The target is a type 1 fimbrial protein from Pseudomonadota, possibly a single domain of it. The site, engaged here by a nanobody, is a patch of strands and loops rich in alanine, threonine and proline.

Target sequence: MNGNAANPTVLLPAVSSTVLTSAGATAGTTSFTVGVSGCVAPTTTTQAIKTVFVGNQVTAAGNLGNTGTATNVALQLLDPATPTVPFNLGNAGGYAASGLTLPVGATSASHDFAVQYISEPGGATAGSVLGSVQYAVSYL

Starting nanobody: EVQLQASGGGLVQAGGSLRLSCAASRSLSDIIPMGWYRQAPGKQRELVASIFNDDYTYYPDSVKGRFAISRDNAENTVYLQMNSLKPEDTAVYYCNTRDYRYSEFWGQGTQVTVSS

Here is the predicted structure of the unmutated complex.
Amino acid sequence: MNGNAANPTVLLPAVSSTVLTSAGATAGTTSFTVGVSGCVAPTTTTQAIKTVFVGNQVTAAGNLGNTGTATNVALQLLDPATPTVPFNLGNAGGYAASGLTLPVGATSASHDFAVQYISEPGGATAGSVLGSVQYAVSYL
Amino acid sequence: EVQLQASGGGLVQAGGSLRLSCAASRSLSDIIPMGWYRQAPGKQRELVASIFNDDYTYYPDSVKGRFAISRDNAENTVYLQMNSLKPEDTAVYYCNTRDYRYSEFWGQGTQVTVSS
């Protein structure tokens, strides 16, 4: 079973800092796909596959920290199918996301996650926003 | 604290359309993302649409292409346009939000019944 082979870059749209003035405000929601291929096809039941995200820099609230020039802004990972449960990357070992499943007979599968800007304290400033996360797929 | 009022349900023939409304007691900019959920008798509640800031929307495959979520910020209202309705869409429909402190707020349900 193989995950995505490359180091993909997800480009978020530019947003005005004025949409990120309140604490907890979010903007710029952008989807990205995690896939697996070359898997042994399940024969009896759908195989759940965890996607484990580990942030390279993580805020105290569990979001990806910004290594760019803007202040009071971070990047939040989530699954749009569960819009009220964003990923908390703050635990050791990262966050194990559900959603990716391999159906009976399938050797590949994919799932769309999302990333968005968040201003944890409010008052985001203009500037660049850059974050990075590593991920791995896991079963069991 | 957020109060949500869902309305617009009713009886409709298969292939017909309905538009649901979810009126909020606070500005939508403070309470998006919002979702529409449904629960049929004997089934688990399921998401049928969500809307994020900047008009990003999500739909599960069961309704994609038939349902559309939208908003009117001036009226603090989120809509669910439901087209090409099927009897399988029969359910009580709820709207929901969660603030950044993870407190969830649910509207009262509105019944949608699709006859064959």

Numbering runs sequentially along each chain, not by an antibody scheme. All structures and binding effects are computed, and none has been tested experimentally. Each round alters the incumbent, the best design so far.

## Round 1: positions 50 and 96

With S50->R/N96->D, computed binding goes down sharply. In CDR2, S50 hydrogen-bonds to the target's P80 backbone and lies against its P83, while N96 in CDR3 only grazes target T84. The variant cannot be placed reliably; this uncharged patch may suit neither new charge.

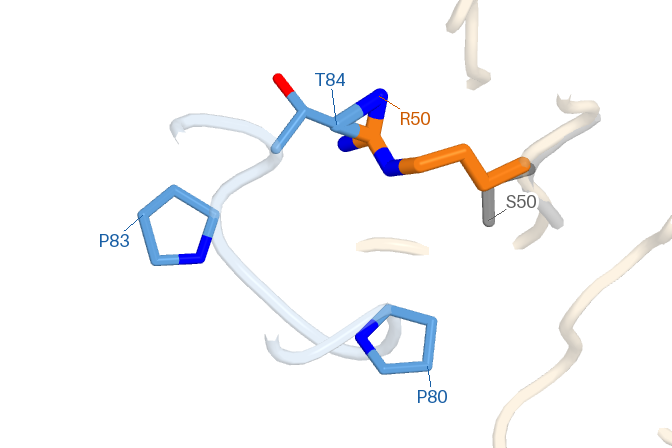
S50->R near target P80, P83 and T84, with the old side chain gray, the new one orange and target residues blue. Throughout, dashed lines are the polar contacts of just the one model drawn; the discussion ignores those that don't recur across predictions.

## Round 2: positions 52, 58, 98 and 102

F52->I/Y58->R/R98->S/Y102->F ranks far worse. In the incumbent, F52 covers target T29, L78, P80 and P83, Y58 meets P80 and A81, R98 bonds to the T84 backbone, and Y102 touches P86. Much of the interface changes at once, and no dependable binding mode emerges.

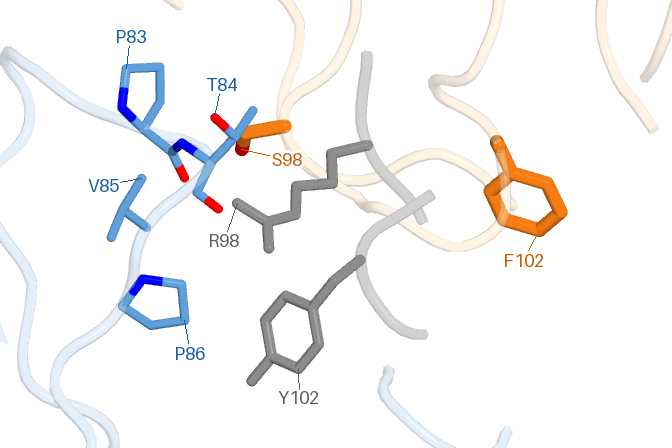
R98->S and Y102->F, overlaid on the incumbent's pose, near target T84 and P86.

## Round 3: positions 52 and 58

F52->Y/Y58->R is predicted to be strongly deleterious, leaving the complex uncertain. Both original rings contact target P80, and aromatic faces pair well with proline. Adding a hydroxyl to one and exchanging the other for a charge may spoil that fit.

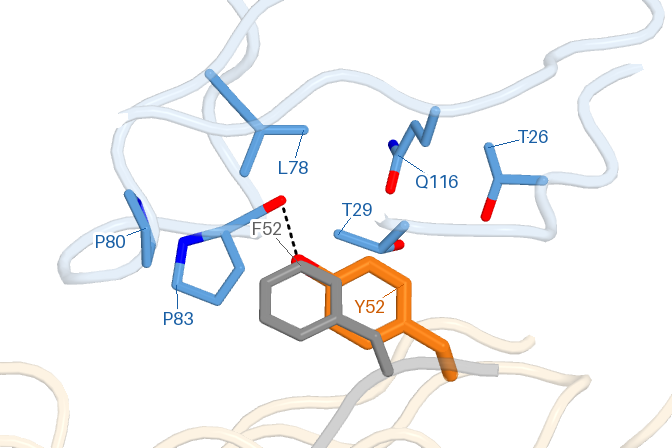
F52->Y among target T29, L78, P80 and P83.

## Round 4: positions 50, 54, 58 and 98

The predicted effect of S50->D/D54->F/Y58->F/R98->Q is strongly negative. The binder's D54 rests on target A27 and bonds to the G28 backbone, a bond phenylalanine's side chain cannot make. With no trustworthy structure, that is only one possible cause.

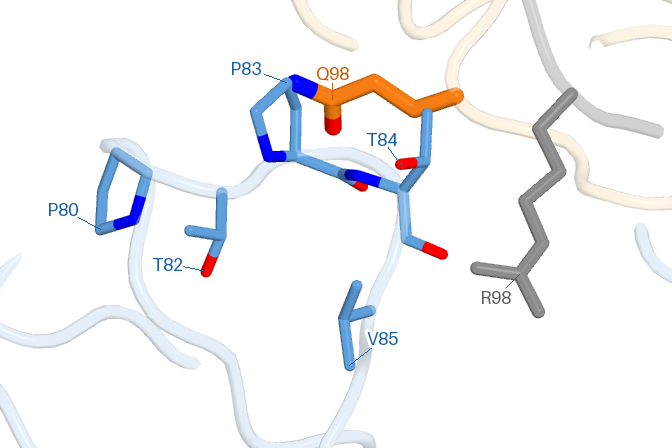
R98->Q, overlaid on the incumbent's pose, near target P83 and T84.

## Round 5: positions 50, 52, 58 and 96

S50->A/F52->M/Y58->F/N96->F is expected to hurt considerably. The replacements remove polar groups and the flat ring beside target L78 and P83. The variant finds no convincing orientation, suggesting that hydrophobicity alone is insufficient here.

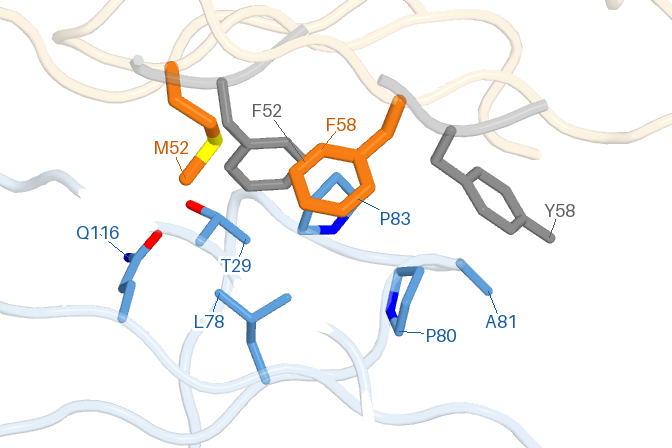
F52->M and Y58->F near target L78, P80, A81 and P83.

## Round 6: positions 50, 52, 54 and 98

Computed binding falls steeply with S50->W/F52->M/D54->T/R98->N. Tryptophan may crowd target P83 where serine fits, and the partners of the G28 and T84 backbones change too. The geometry is too uncertain to separate these effects.

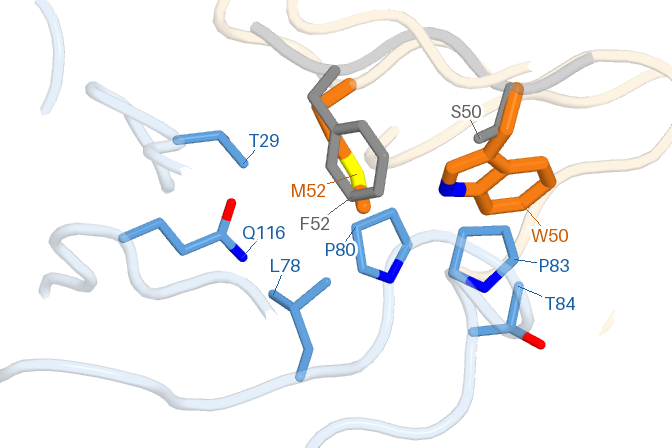
F52->M and S50->W, overlaid on the incumbent's pose, near target L78, P80 and P83.

## Round 7: positions 33 and 98

P33->V/R98->T is predicted to be neutral, and the incumbent stays. Valine in CDR1 meets target P83 as proline does; threonine touches T84 but loses arginine's backbone bond. Binder Y102 gains a bond to target Q76, perhaps compensating, while S50 loses its contacts and F52 leaves target T29.

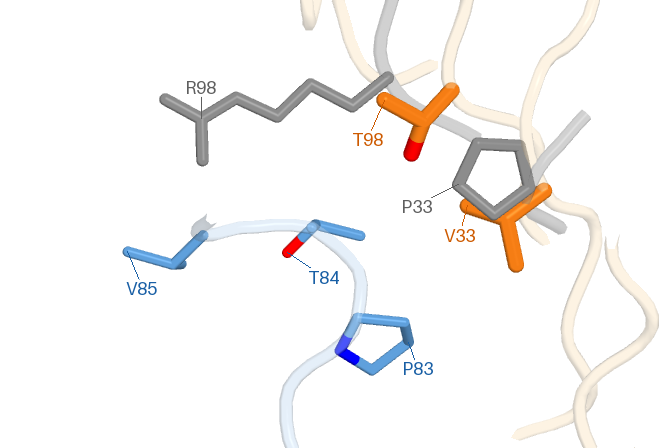
R98->T and P33->V beside target P83 and T84.

## Round 8: positions 53, 98, 102 and 104

N53->D/R98->Q/Y102->H/E104->Y ranks much worse. Originally, N53 bonds to target T26, R98 and E104 bond to T84, and Y102 lies against P86. No reliable complex forms in the model, possibly because both threonines have their partners altered together.

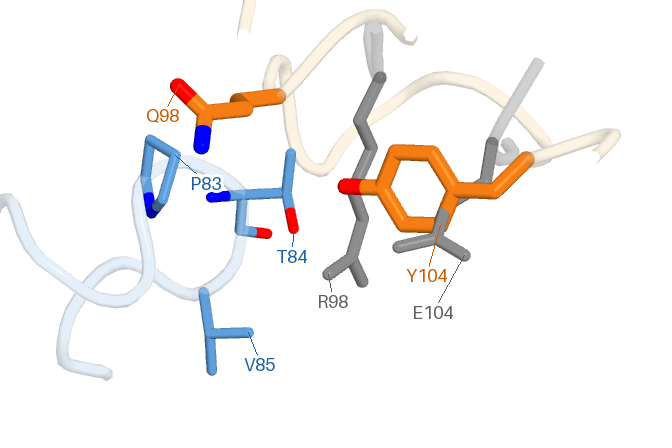
R98->Q and E104->Y, overlaid on the incumbent's pose, near target P83 and T84.

## Round 9: positions 53 and 100

The predicted effect of N53->S/Y100->L is positive, and both replacements are carried forward. Serine keeps the bond to the target's T26 backbone, though not to its side chain. Leucine settles against target G24, which tyrosine only brushes. Closer packing may explain the gain, but neither change is tested alone.

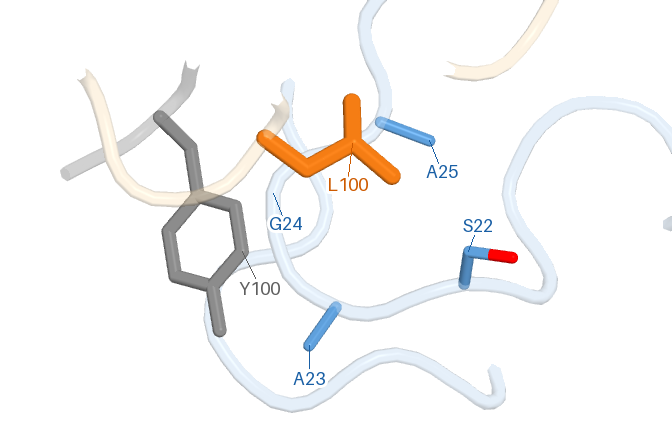
Y100->L beside target A23, G24 and A25.

## Round 10: positions 54 and 96

With D54->H/N96->Y, computed binding drops markedly. The incumbent's D54 now bonds to target G28 and T29. Histidine keeps the G28 bond but leaves T29 and reaches P13 and V15, while tyrosine adds contact with P83 and T84. Binder S53 shifts from target T26 toward A27, G28 and T29, and S50 loses its backbone bond. The new packing apparently cannot repay this rearrangement.

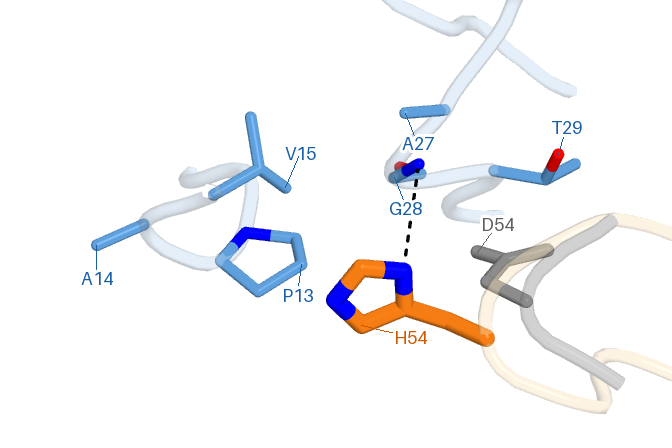
D54->H near target P13, V15, G28 and T29.

## Round 11: positions 32 and 56

I32->N/Y56->F is predicted to be beneficial and becomes the incumbent. Asparagine bonds to target T26, where isoleucine has no lasting contact. Phenylalanine retains tyrosine's contacts with target T29, S31 and P80, so the hydroxyl seems dispensable. The new bond may contribute, although binder S50 and S53 lose their backbone bonds and F52 leaves target P80.

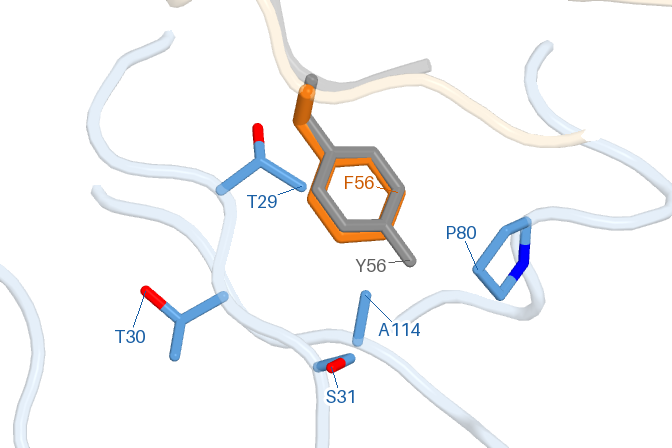
Y56->F against target T29, S31 and P80.

## Round 12: positions 31, 33, 102 and 103

I31->L/P33->V/Y102->K/S103->R ranks better, and all are retained. Positions 31 and 103 make no persistent target contact before or after. Valine keeps target P83 but not T84; lysine gives up Q76 and P86 and only skims A61. These contacts do not explain the gain. It may be indirect: binder N32 and S53 pick up backbone bonds to target G24 and T26, respectively, and D54 regains A27.

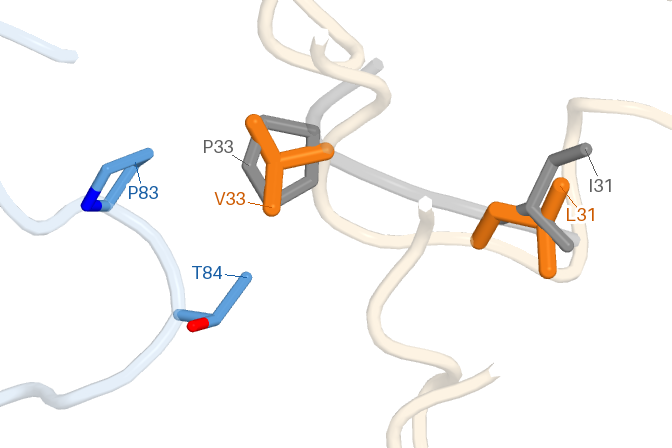
P33->V and I31->L, with target P83 and T84.

## Round 13: positions 98 and 100

Computed binding is essentially unchanged by R98->L/L100->I, so the incumbent stands. Leucine touches target T84 but loses arginine's backbone bond and P86 contact. Isoleucine covers G24 and A25 just as its predecessor does. Closer contact of binder N32 with target A25 and T26 may offset the loss.

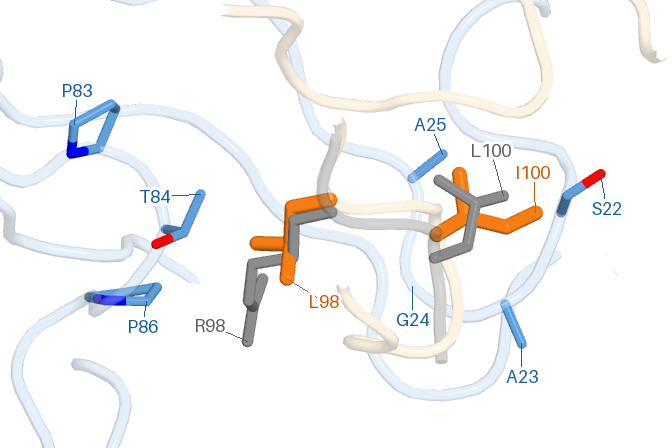
L100->I and R98->L near target G24, A25, T84 and P86.

## Round 14: positions 50, 53, 58 and 98

S50->L/S53->L/Y58->Q/R98->A is expected to hurt badly. It enlarges the serines facing target P83 and T26, removes the ring over P80 and A81, and shortens the partner of T84. Crowding and lost bonds are both plausible, but the variant's placement is unresolved.

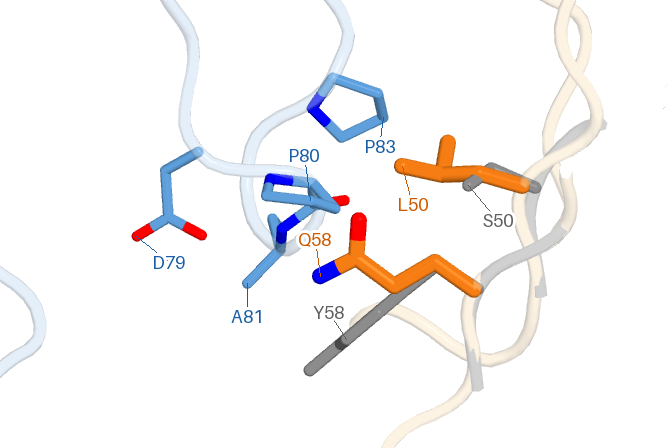
Y58->Q and S50->L, overlaid on the incumbent's pose, near target P80, A81 and P83.

## Round 15: positions 33, 52, 54 and 98

V33->W/F52->V/D54->Y/R98->I is predicted to be highly deleterious, with no credible complex. Around target P83, a small side chain grows and a large one shrinks. The carboxylate bonding to target G28 and T29 also disappears, so both shape and polarity may be mismatched.

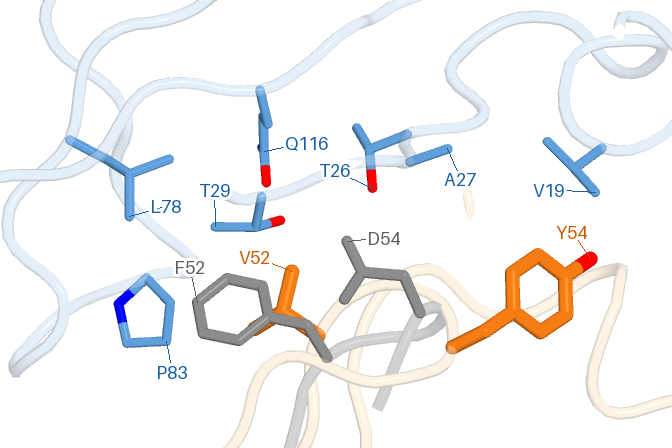
D54->Y and F52->V near target A27, T29, L78 and P83.

## Round 16: positions 32, 53, 54 and 58

For N32->T/S53->L/D54->N/Y58->V, the predicted effect is severely negative. The first three residues supply the incumbent's hydrogen bonds along target G24 to T29, and Y58 covers P80 and A81. Disturbing both regions may be why the model cannot settle on an orientation.

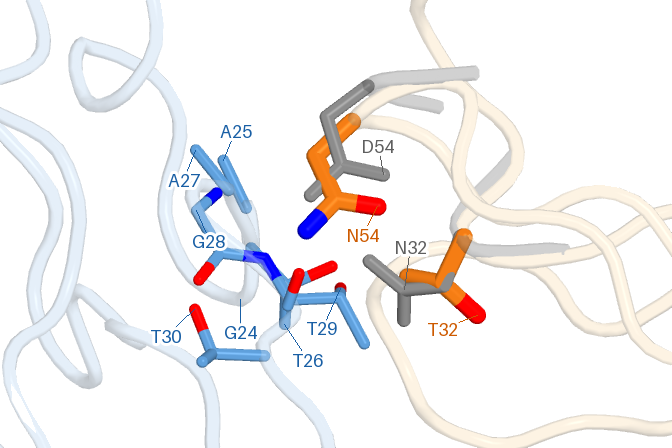
D54->N and N32->T, overlaid on the incumbent's pose, near target G24, T26, G28 and T29.

## Round 17: positions 50 and 100

S50->Y/L100->I ranks far worse. Tyrosine extends serine's contact with target P83 to T84, isoleucine preserves contact with G24 and A25, and binder N32 engages target T26 more closely. These contacts do not account for the drop. Since L100->I is tolerated in round 13, the bulky tyrosine is the likelier cause.

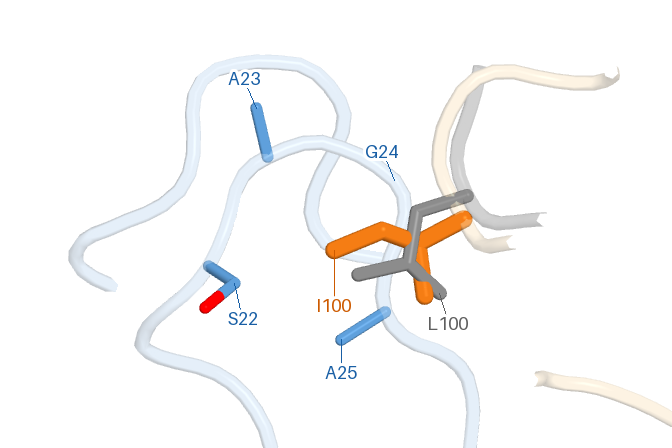
L100->I beside target G24 and A25.

## What the predictions favor

The round 12 design is best overall, with a confidently modeled interface and far better predicted binding than the start. It carries I31->L/I32->N/P33->V/N53->S/Y56->F/Y100->L/Y102->K/S103->R.

Final nanobody: EVQLQASGGGLVQAGGSLRLSCAASRSLSDLNVMGWYRQAPGKQRELVASIFSDDFTYYPDSVKGRFAISRDNAENTVYLQMNSLKPEDTAVYYCNTRDLRKREFWGQGTQVTVSS

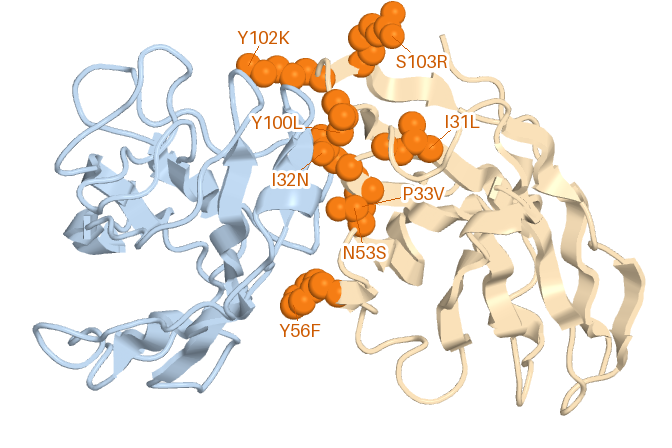
The final complex, with the target pale blue, the binder pale orange and side chains that differ from the start as orange spheres.

The predictions favor a nonpolar cover for the target's P80, A81 and P83: aromatic rings at binder positions 52, 56 and 58, supported by V33, framework L47 and a small serine at 50. Along target G24 to T29, they favor compact hydrogen-bonding side chains, namely binder N32, S53 and D54, with leucine or isoleucine at 100 against target G24 and A25. Binder R98 and E104 bond to target T84, although threonine or leucine at 98 is tolerated in the pairs tried.

The changes to avoid are bulk or charge at binder position 50 and replacement of F52, D54 or Y58. Every variant altering one of these positions ranks far worse, but always alongside other changes, so their individual importance remains an inference.